Client: The target is a PPC domain-containing protein from Oscillospiraceae: MYYRRNGDIISVRLSIGEDIVTSLLELGEKENIGFAQVNGIGAVSRATVGFYNLEKGEYMPKTFDEPMEIVSLLGNMTRKDGKPYLHLHASFSGEDCNVVGGHLTEAIIGVTAEIFVNIIDGEMNRRVHPVTGINIFEI

The starting binder is a nanobody: QVQLQESGGGLVQAGGSLRLSCAASGSISGISIRTWYRQAPGKQREWVATMSASGFTLYASSVEGRFTLSRDNAKNTVYLQMNSLKPEDTAVYYCNLLTFWIDYWGQGTQVTVSS

The predicted pose of the binder on its target:
Amino acid sequence: MYYRRNGDIISVRLSIGEDIVTSLLELGEKENIGFAQVNGIGAVSRATVGFYNLEKGEYMPKTFDEPMEIVSLLGNMTRKDGKPYLHLHASFSGEDCNVVGGHLTEAIIGVTAEIFVNIIDGEMNRRVHPVTGINIFEI
Amino acid sequence: QVQLQESGGGLVQAGGSLRLSCAASGSISGISIRTWYRQAPGKQREWVATMSASGFTLYASSVEGRFTLSRDNAKNTVYLQMNSLKPEDTAVYYCNLLTFWIDYWGQGTQVTVSS
């Protein structure tokens, strides 16, 4: 992972074989990021996205093990239990330009990824929603 | 519910080695990330190493080249091999497992490196 900071914006380049999720968690640790917006584009060789079924209390993952364009990567970085907490959604397209997406848990770079991490002043903490168990913003 | 159990801590002389284990039991839905943290007395908890769901590994600069992550998927266990241990590696080592929206923490295992 290569990155540089210009003011409150960190520009990130990921190389073939790197994972978006764990790379951004590493960035959050190394740069002590308390609150940020995340956006990016690129191409993957594999991605895992999912849907949270609230009625079942289950995350329903699906893995796509094929080359795809990263049509969108959106989310935020916050803090939970003194560590970075990453919340990402992404959409991907294959050869037919059909789009798949959801909550992102893994994205292995197939060509490159270009990501901005826009630092927001201060910290945003997460708290557990008492009914759903979901980590929500502590506002 | 997921439970994490760390083991393999102890007292070792400087330059020695230890292997920590982080065993996960219970239902794990979806992809999980395993991370080691450590906390020395009077200090903030610091990140040590992370293993992605696909097995990609990342290390803090203070341990890179000395510490190695590995896993046994059949046992749902991640290992931290710690070589060339230094007195500054003395800490309680904690395992974290992150799933979709939930973190799980172990109780920690003490590592003490004597000079």

What is the site like?

Consultant: It spans a helix carrying Thr22, Leu25 and Glu26, the region from Lys80 to His87, and strand residues including Tyr52, Tyr59, His103, Ile134 and Asn135. Numbering is sequential along each chain, with no antibody scheme. All structures and binding outcomes here are predicted rather than measured.

Client: The starting nanobody has no reliable pose, so no contacts can be assigned. What would you expect glutamine in place of its Ser52, aspartate in place of Ser54 and lysine in place of Leu58 to do to binding?

Consultant: Probably weaken it. These CDR2 mutations still yield no reliable pose, so contacts cannot explain the result. The starting sequence remains the working design.

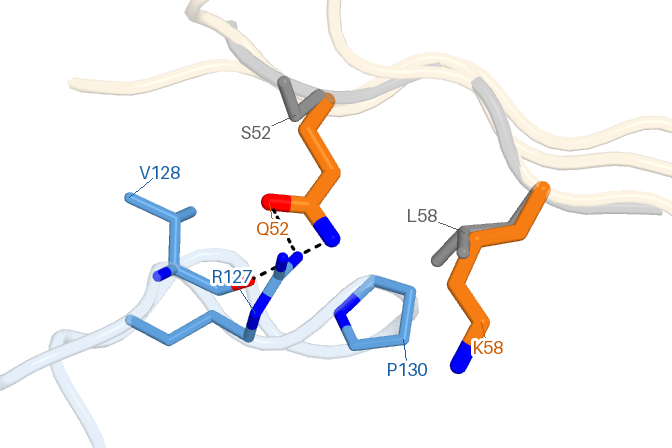
Glutamine 52 and lysine 58 near target Arg127, Val128 and Pro130, with the old binder laid onto the new pose; old side chains are gray, new ones orange and target residues blue. The close-ups each come from a single predicted structure, whose polar contacts are dashed; the text counts only contacts that most of the models share.

Client: Take just valine in place of Leu58, again with no known contacts. Is that a gain, a loss or neutral?

Consultant: A large predicted gain, and it becomes the working design. A definite pose appears, with Val58 against Thr22 and Glu26 on the target's helix. The shorter, branched side chain may fit that surface where leucine does not.

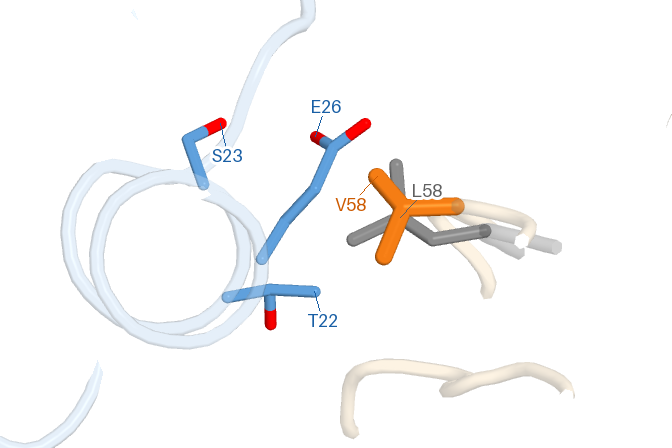
Valine in place of Leu58, with target Thr22, Ser23 and Glu26.

Client: Binder Phe56 lies against target Glu18, Asp19 and Thr22. In CDR3, Trp101 rests on target Tyr52, Tyr85, Ile134 and Asn135, its backbone hydrogen-bonding to Asn135. What happens to affinity with glycine in place of Phe56 and glutamate in place of Trp101?

Consultant: Predicted affinity rises, and both mutations are kept. The pose shifts, leaving Gly56 just grazing Thr22. Glu101 hydrogen-bonds to target Tyr85 and His103, packs against His87 and pairs backbone to backbone with Asn135. Binder Arg45 gains a salt bridge to target Asp81, while binder Tyr37 loses its hydrogen bond to Glu29. Shedding two bulky rings may let the nanobody settle better, but neither mutation can be credited alone.

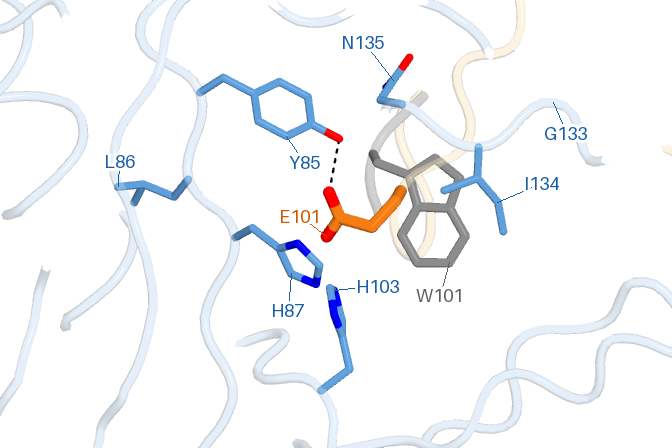
Glutamate in place of Trp101, with target Tyr85, His87, His103 and Asn135.

Client: Binder Asp103 forms a salt bridge with target Lys80 and a hydrogen bond to Asn135. Would tryptophan in place of Asp103, with leucine in place of the grazing Gly56, strengthen the grip?

Consultant: No, the predicted grip is far weaker, so neither is kept. Leu56 meets target Asp19, and Trp103 lies against target Lys80, Lys83 and Tyr85 in a shifted pose. That packing may be a poor substitute for the salt bridge and hydrogen bond, though the leucine could share the blame.

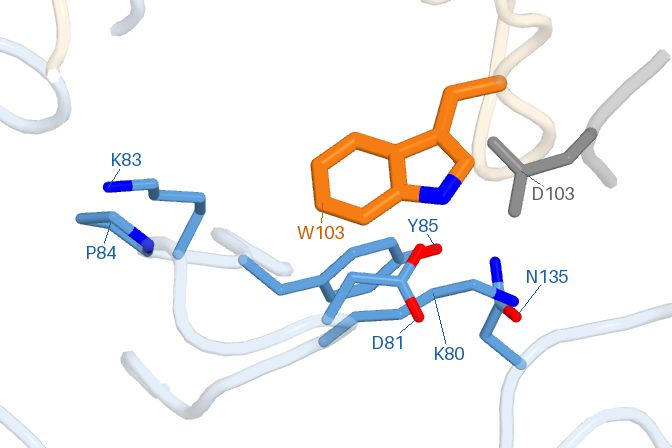
Tryptophan in place of Asp103, with target Lys80, Lys83, Tyr85 and Asn135.

Client: In CDR1, Ile31 rests on target Thr105. What do you expect leucine in place of Ile31 to do to binding?

Consultant: Probably nothing, and the working design stands. Leu31 rests on target Pro61 instead, apparently trading one modest contact for another.

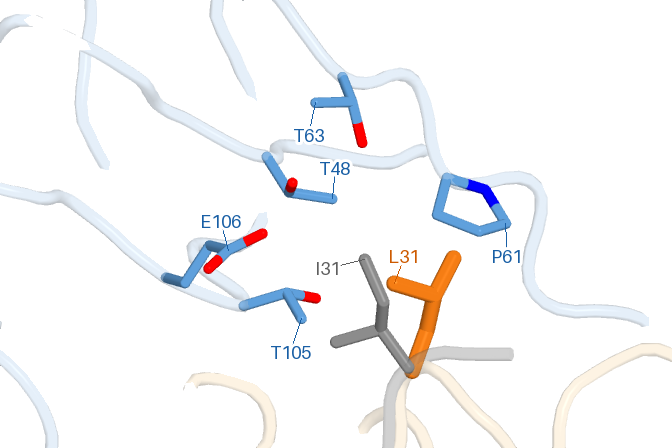
Leucine in place of Ile31, with target Pro61 and Thr105.

Client: Back to Asp103 and its links to target Lys80 and Asn135. How would you label asparagine in its place: gain, loss or neutral?

Consultant: A large predicted loss, so aspartate stays. Asn103 retains the hydrogen bond to Asn135 but loses the salt bridge. The pose shifts, and binder Glu101 loses its hydrogen bond to target His103. Asparagine is nearly aspartate's shape without the charge, which suggests that the charge facing Lys80 is what matters.

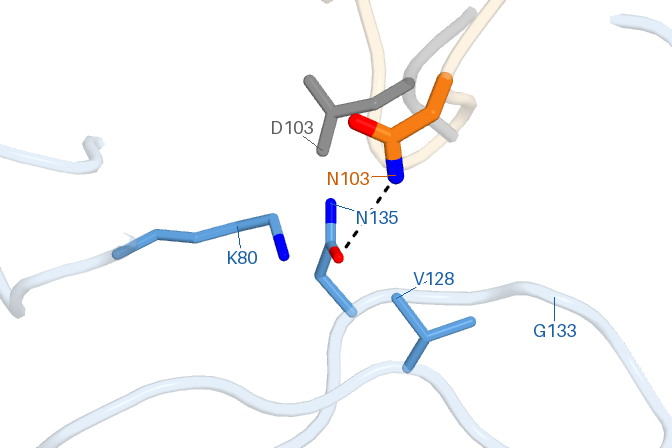
Asparagine in place of Asp103, with target Lys80 and Asn135.

Client: Binder Glu101 hydrogen-bonds to target Tyr85 and His103, besides its backbone links to Asn135. How does affinity respond to aspartate in place of Glu101?

Consultant: Predicted affinity holds steady, and the working design keeps glutamate. The shorter acid hydrogen-bonds to target Tyr85 and His87 and preserves the backbone links. Exact side-chain reach seems unimportant here.

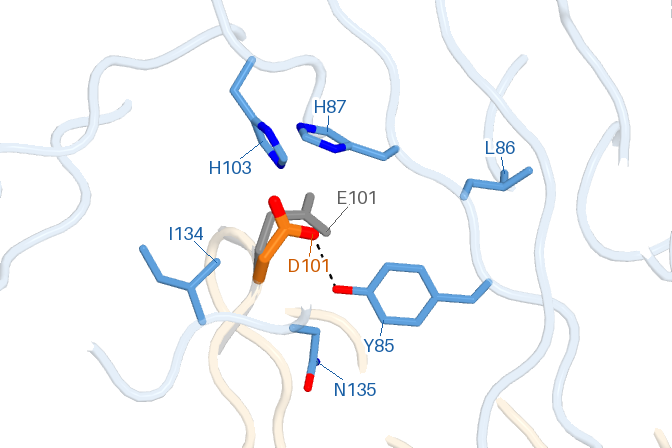
Aspartate in place of Glu101, with target Tyr85, His87, His103 and Asn135.

Client: Binder Thr35 touches target Lys83, Val58 now sits on Leu25 and Glu26, and Phe100 nestles against target Tyr52, Tyr59, His103 and Ile134. Would aspartate in place of Thr35, asparagine in place of Val58 and lysine in place of Phe100 tighten the grip?

Consultant: No, the modelled grip weakens sharply, and all three are dropped. Asp35 gains a salt bridge with Lys83, but Asn58 only skims the helix, and Lys100 keeps just the two tyrosines. Lost nonpolar packing probably outweighs the new charge pair, though the effects cannot be separated.

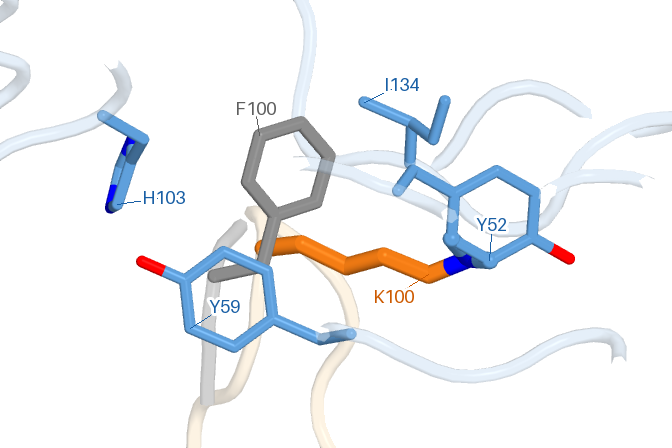
Lysine in place of Phe100, with target Tyr52, Tyr59, His103 and Ile134.

Client: Binder Ile33 brushes target Val21, Ser52 hydrogen-bonds to Thr22, and Glu101 has its bonds to Tyr85, His103 and Asn135. What do you expect for binding from glutamine in place of Ile33, threonine in place of Ser52 and arginine in place of Glu101?

Consultant: They probably strengthen it, and all three join the working design. Gln33 hydrogen-bonds to target Lys83, and Thr52 adds packing to its hydrogen bond with Thr22. Arg101 gives up glutamate's bonds to Tyr85 and His103, but lies along target His87, His103 and Ile134, keeps the backbone pairing and adds a hydrogen bond to Asn135's backbone. Together these may outweigh the nearby like charge of target Arg126, but no single mutation earns the credit.

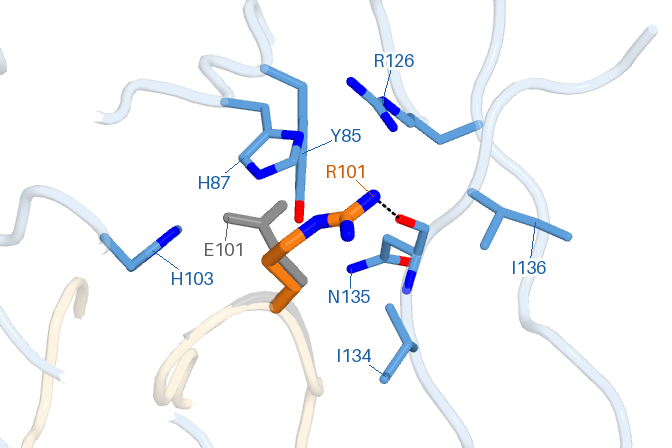
Arginine in place of Glu101, with target His87, His103, Arg126, Ile134 and Asn135.

Client: Binder Ala53 hardly reaches target Thr105 and Glu106, Ser54 hydrogen-bonds to Asp19 and Thr22, and Thr99 grazes target Tyr59. With glutamate in place of Ala53, asparagine in place of Ser54 and glutamine in place of Thr99, is it gain, loss or neutral?

Consultant: Neutral in the predictions, so none is adopted. Glu53 hydrogen-bonds to Thr105 but sits near Glu106, another negative charge. Asn54 keeps the bond to Thr22, loses the one to Asp19 and adds packing on target Glu106 and Ile108. Gln99 makes no lasting contact. The benefits and costs may cancel.

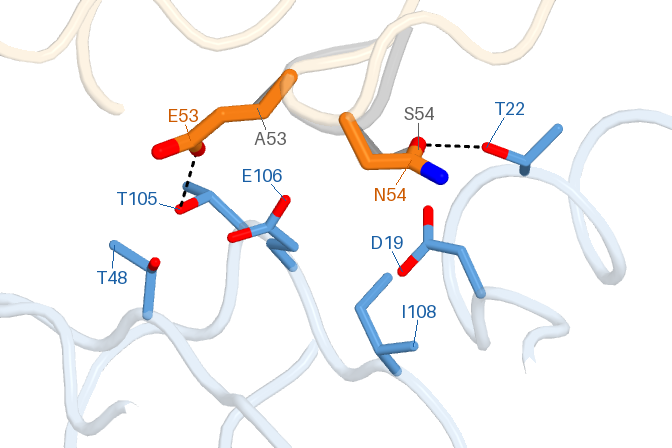
Asparagine in place of Ser54 and glutamate in place of Ala53, with target Asp19, Thr22, Thr105, Glu106 and Ile108.

Client: Binder Thr52 packs against and hydrogen-bonds to target Thr22. What happens to affinity with glutamine in its place?

Consultant: Predicted affinity falls steeply, so threonine stays. Gln52 touches more of the helix, at Val21, Thr22 and Leu25, but loses the hydrogen bond. Serine and threonine both make it, suggesting that a short side chain with a hydroxyl suits this spot.

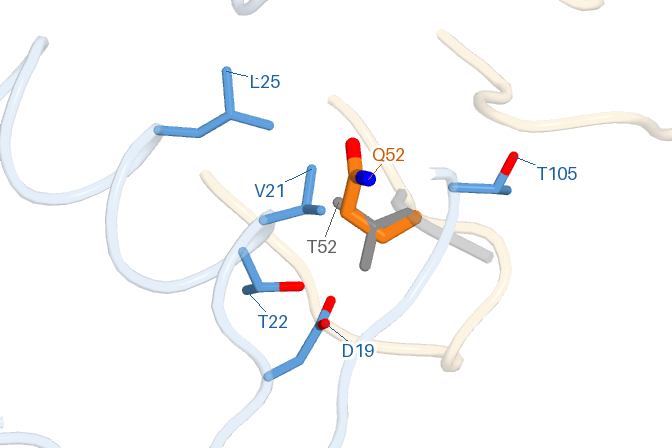
Glutamine in place of Thr52, with target Val21, Thr22 and Leu25.

Client: Binder Gly56 skims target Thr22, Val58 rests on Leu25 and Glu26, and Asp103 links to Lys80 and Asn135. Would isoleucine in place of Gly56, alanine in place of Val58 and glycine in place of Asp103 improve the grip?

Consultant: No, predicted binding is far weaker, and the working design stands. No reliable pose remains, so there are no contacts to read. Removing the charge at 103 could be enough, judging from asparagine, and the other two mutations may contribute.

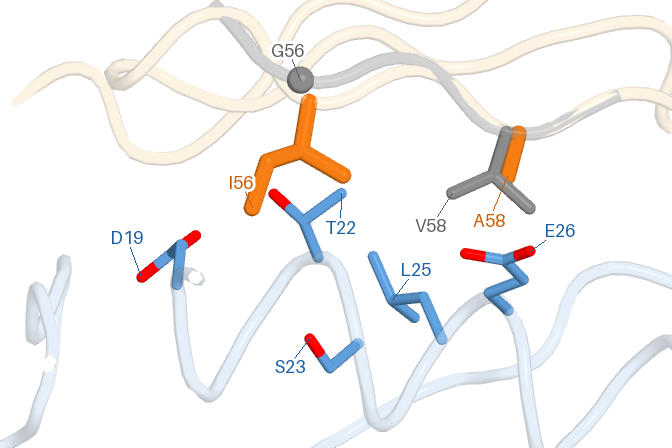
Alanine in place of Val58 and isoleucine in place of Gly56, laid onto the earlier pose, with target Asp19, Thr22, Leu25 and Glu26.

Client: Binder Gly30 lightly touches target Tyr59 and Pro61, Ser32 brushes Tyr59 and Thr105, and Phe100 sits against Tyr52, Tyr59, His103 and Ile134. What would you expect threonine in place of Gly30, alanine in place of Ser32 and tyrosine in place of Phe100 to do to binding?

Consultant: Probably nothing, and they are not kept. Thr30 packs against Tyr59 and Pro61, Ala32 just reaches Thr105, and Tyr100 retains all four of phenylalanine's partners. Either aromatic ring appears to suit that patch.

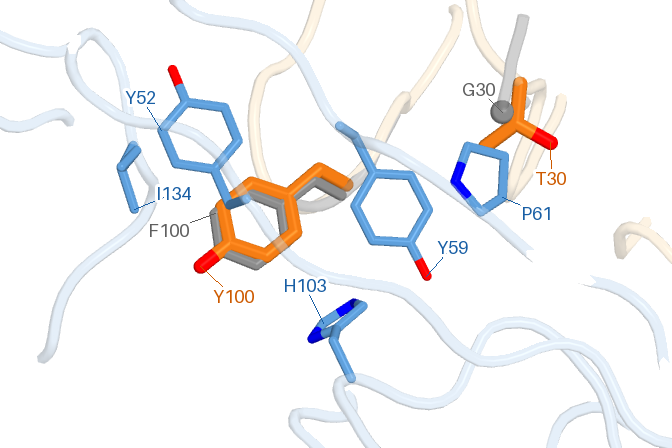
Tyrosine in place of Phe100 and threonine in place of Gly30, with target Tyr52, Tyr59, Pro61, His103 and Ile134.

Client: Binder Ile31 now only grazes target Thr105, Ala53 brushes Thr105 and Glu106, and Ser54 bonds to Asp19 and Thr22. Is tyrosine in place of Ile31, with lysine in place of Ala53 and histidine in place of Ser54, a gain, a loss or neutral?

Consultant: Predicted to be neutral, leaving the working design unchanged. Tyr31 and Lys53 remain marginal, with no salt bridge to Glu106. His54 exchanges serine's hydrogen bonds for packing on target Asp19 and Ile108, so those bonds seem replaceable.

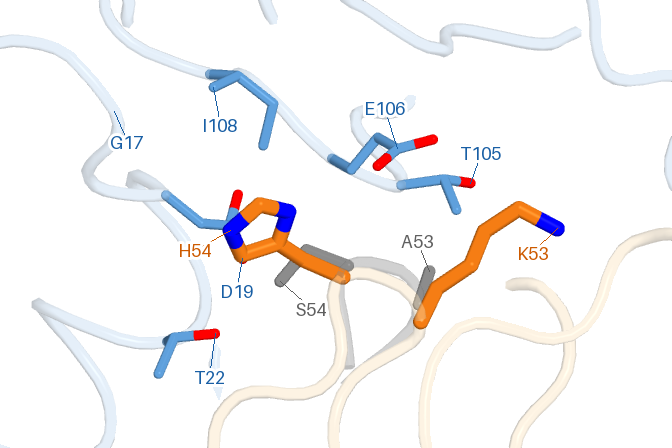
Histidine in place of Ser54 and lysine in place of Ala53, with target Asp19, Thr22, Thr105, Glu106 and Ile108.

Client: Binder Thr57 scarcely contacts target Thr22. What happens to affinity with tyrosine in its place?

Consultant: Computed affinity holds steady, and threonine stays. Tyr57 also scarcely contacts Thr22, so its ring probably adds little to the interface.

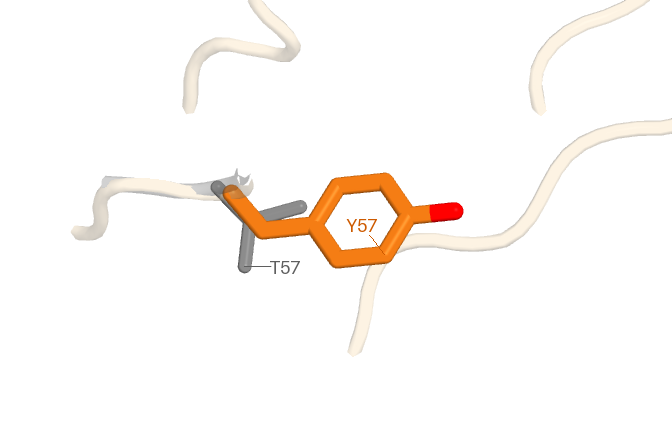
Tyrosine in place of Thr57, with no target residue close enough to be drawn.

Client: Which design is best overall?

Consultant: The one carrying Gln33, Thr52, Gly56, Val58 and Arg101, which has a confidently modelled interface and is predicted to bind far better than the start: QVQLQESGGGLVQAGGSLRLSCAASGSISGISQRTWYRQAPGKQREWVATMTASGGTVYASSVEGRFTLSRDNAKNTVYLQMNSLKPEDTAVYYCNLLTFRIDYWGQGTQVTVSS

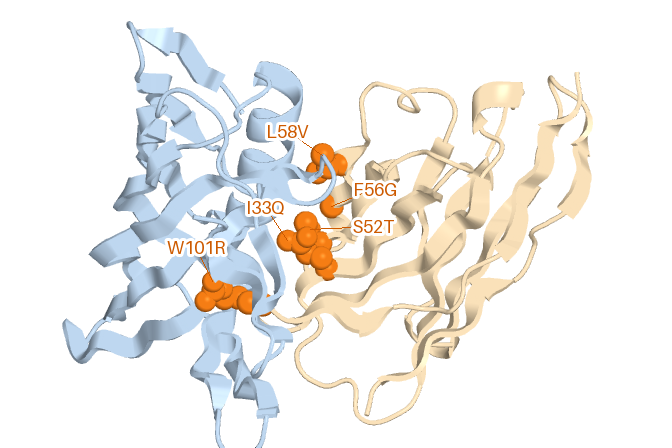
The final complex, with the target pale blue, the binder pale orange and side chains that differ from the start as orange spheres.

Client: So what does this target want from a binder?

Consultant: The predictions favor two anchoring regions. CDR2 meets the target's helix with compact side chains: valine at 58 against Leu25 and Glu26, and a small hydroxyl-bearing residue at 52 for Thr22. CDR3 supplies a negative charge at 103 for Lys80, an aromatic ring at 100 for target Tyr52, Tyr59, His103 and Ile134, and backbone pairing from 101 to Asn135, where either charge is tolerated. Binder Gln33 and framework Trp47 add contacts around target Lys83.

The predictions most clearly disfavor removing the charge at binder position 103, glutamine at 52 and leucine at 58. Bulk at 56, asparagine or alanine at 58 and lysine at 100 are suspect, though seen only in combinations. The mutations at 30 to 32, 53, 54, 57 and 99 bring no predicted gain, even when they add contacts.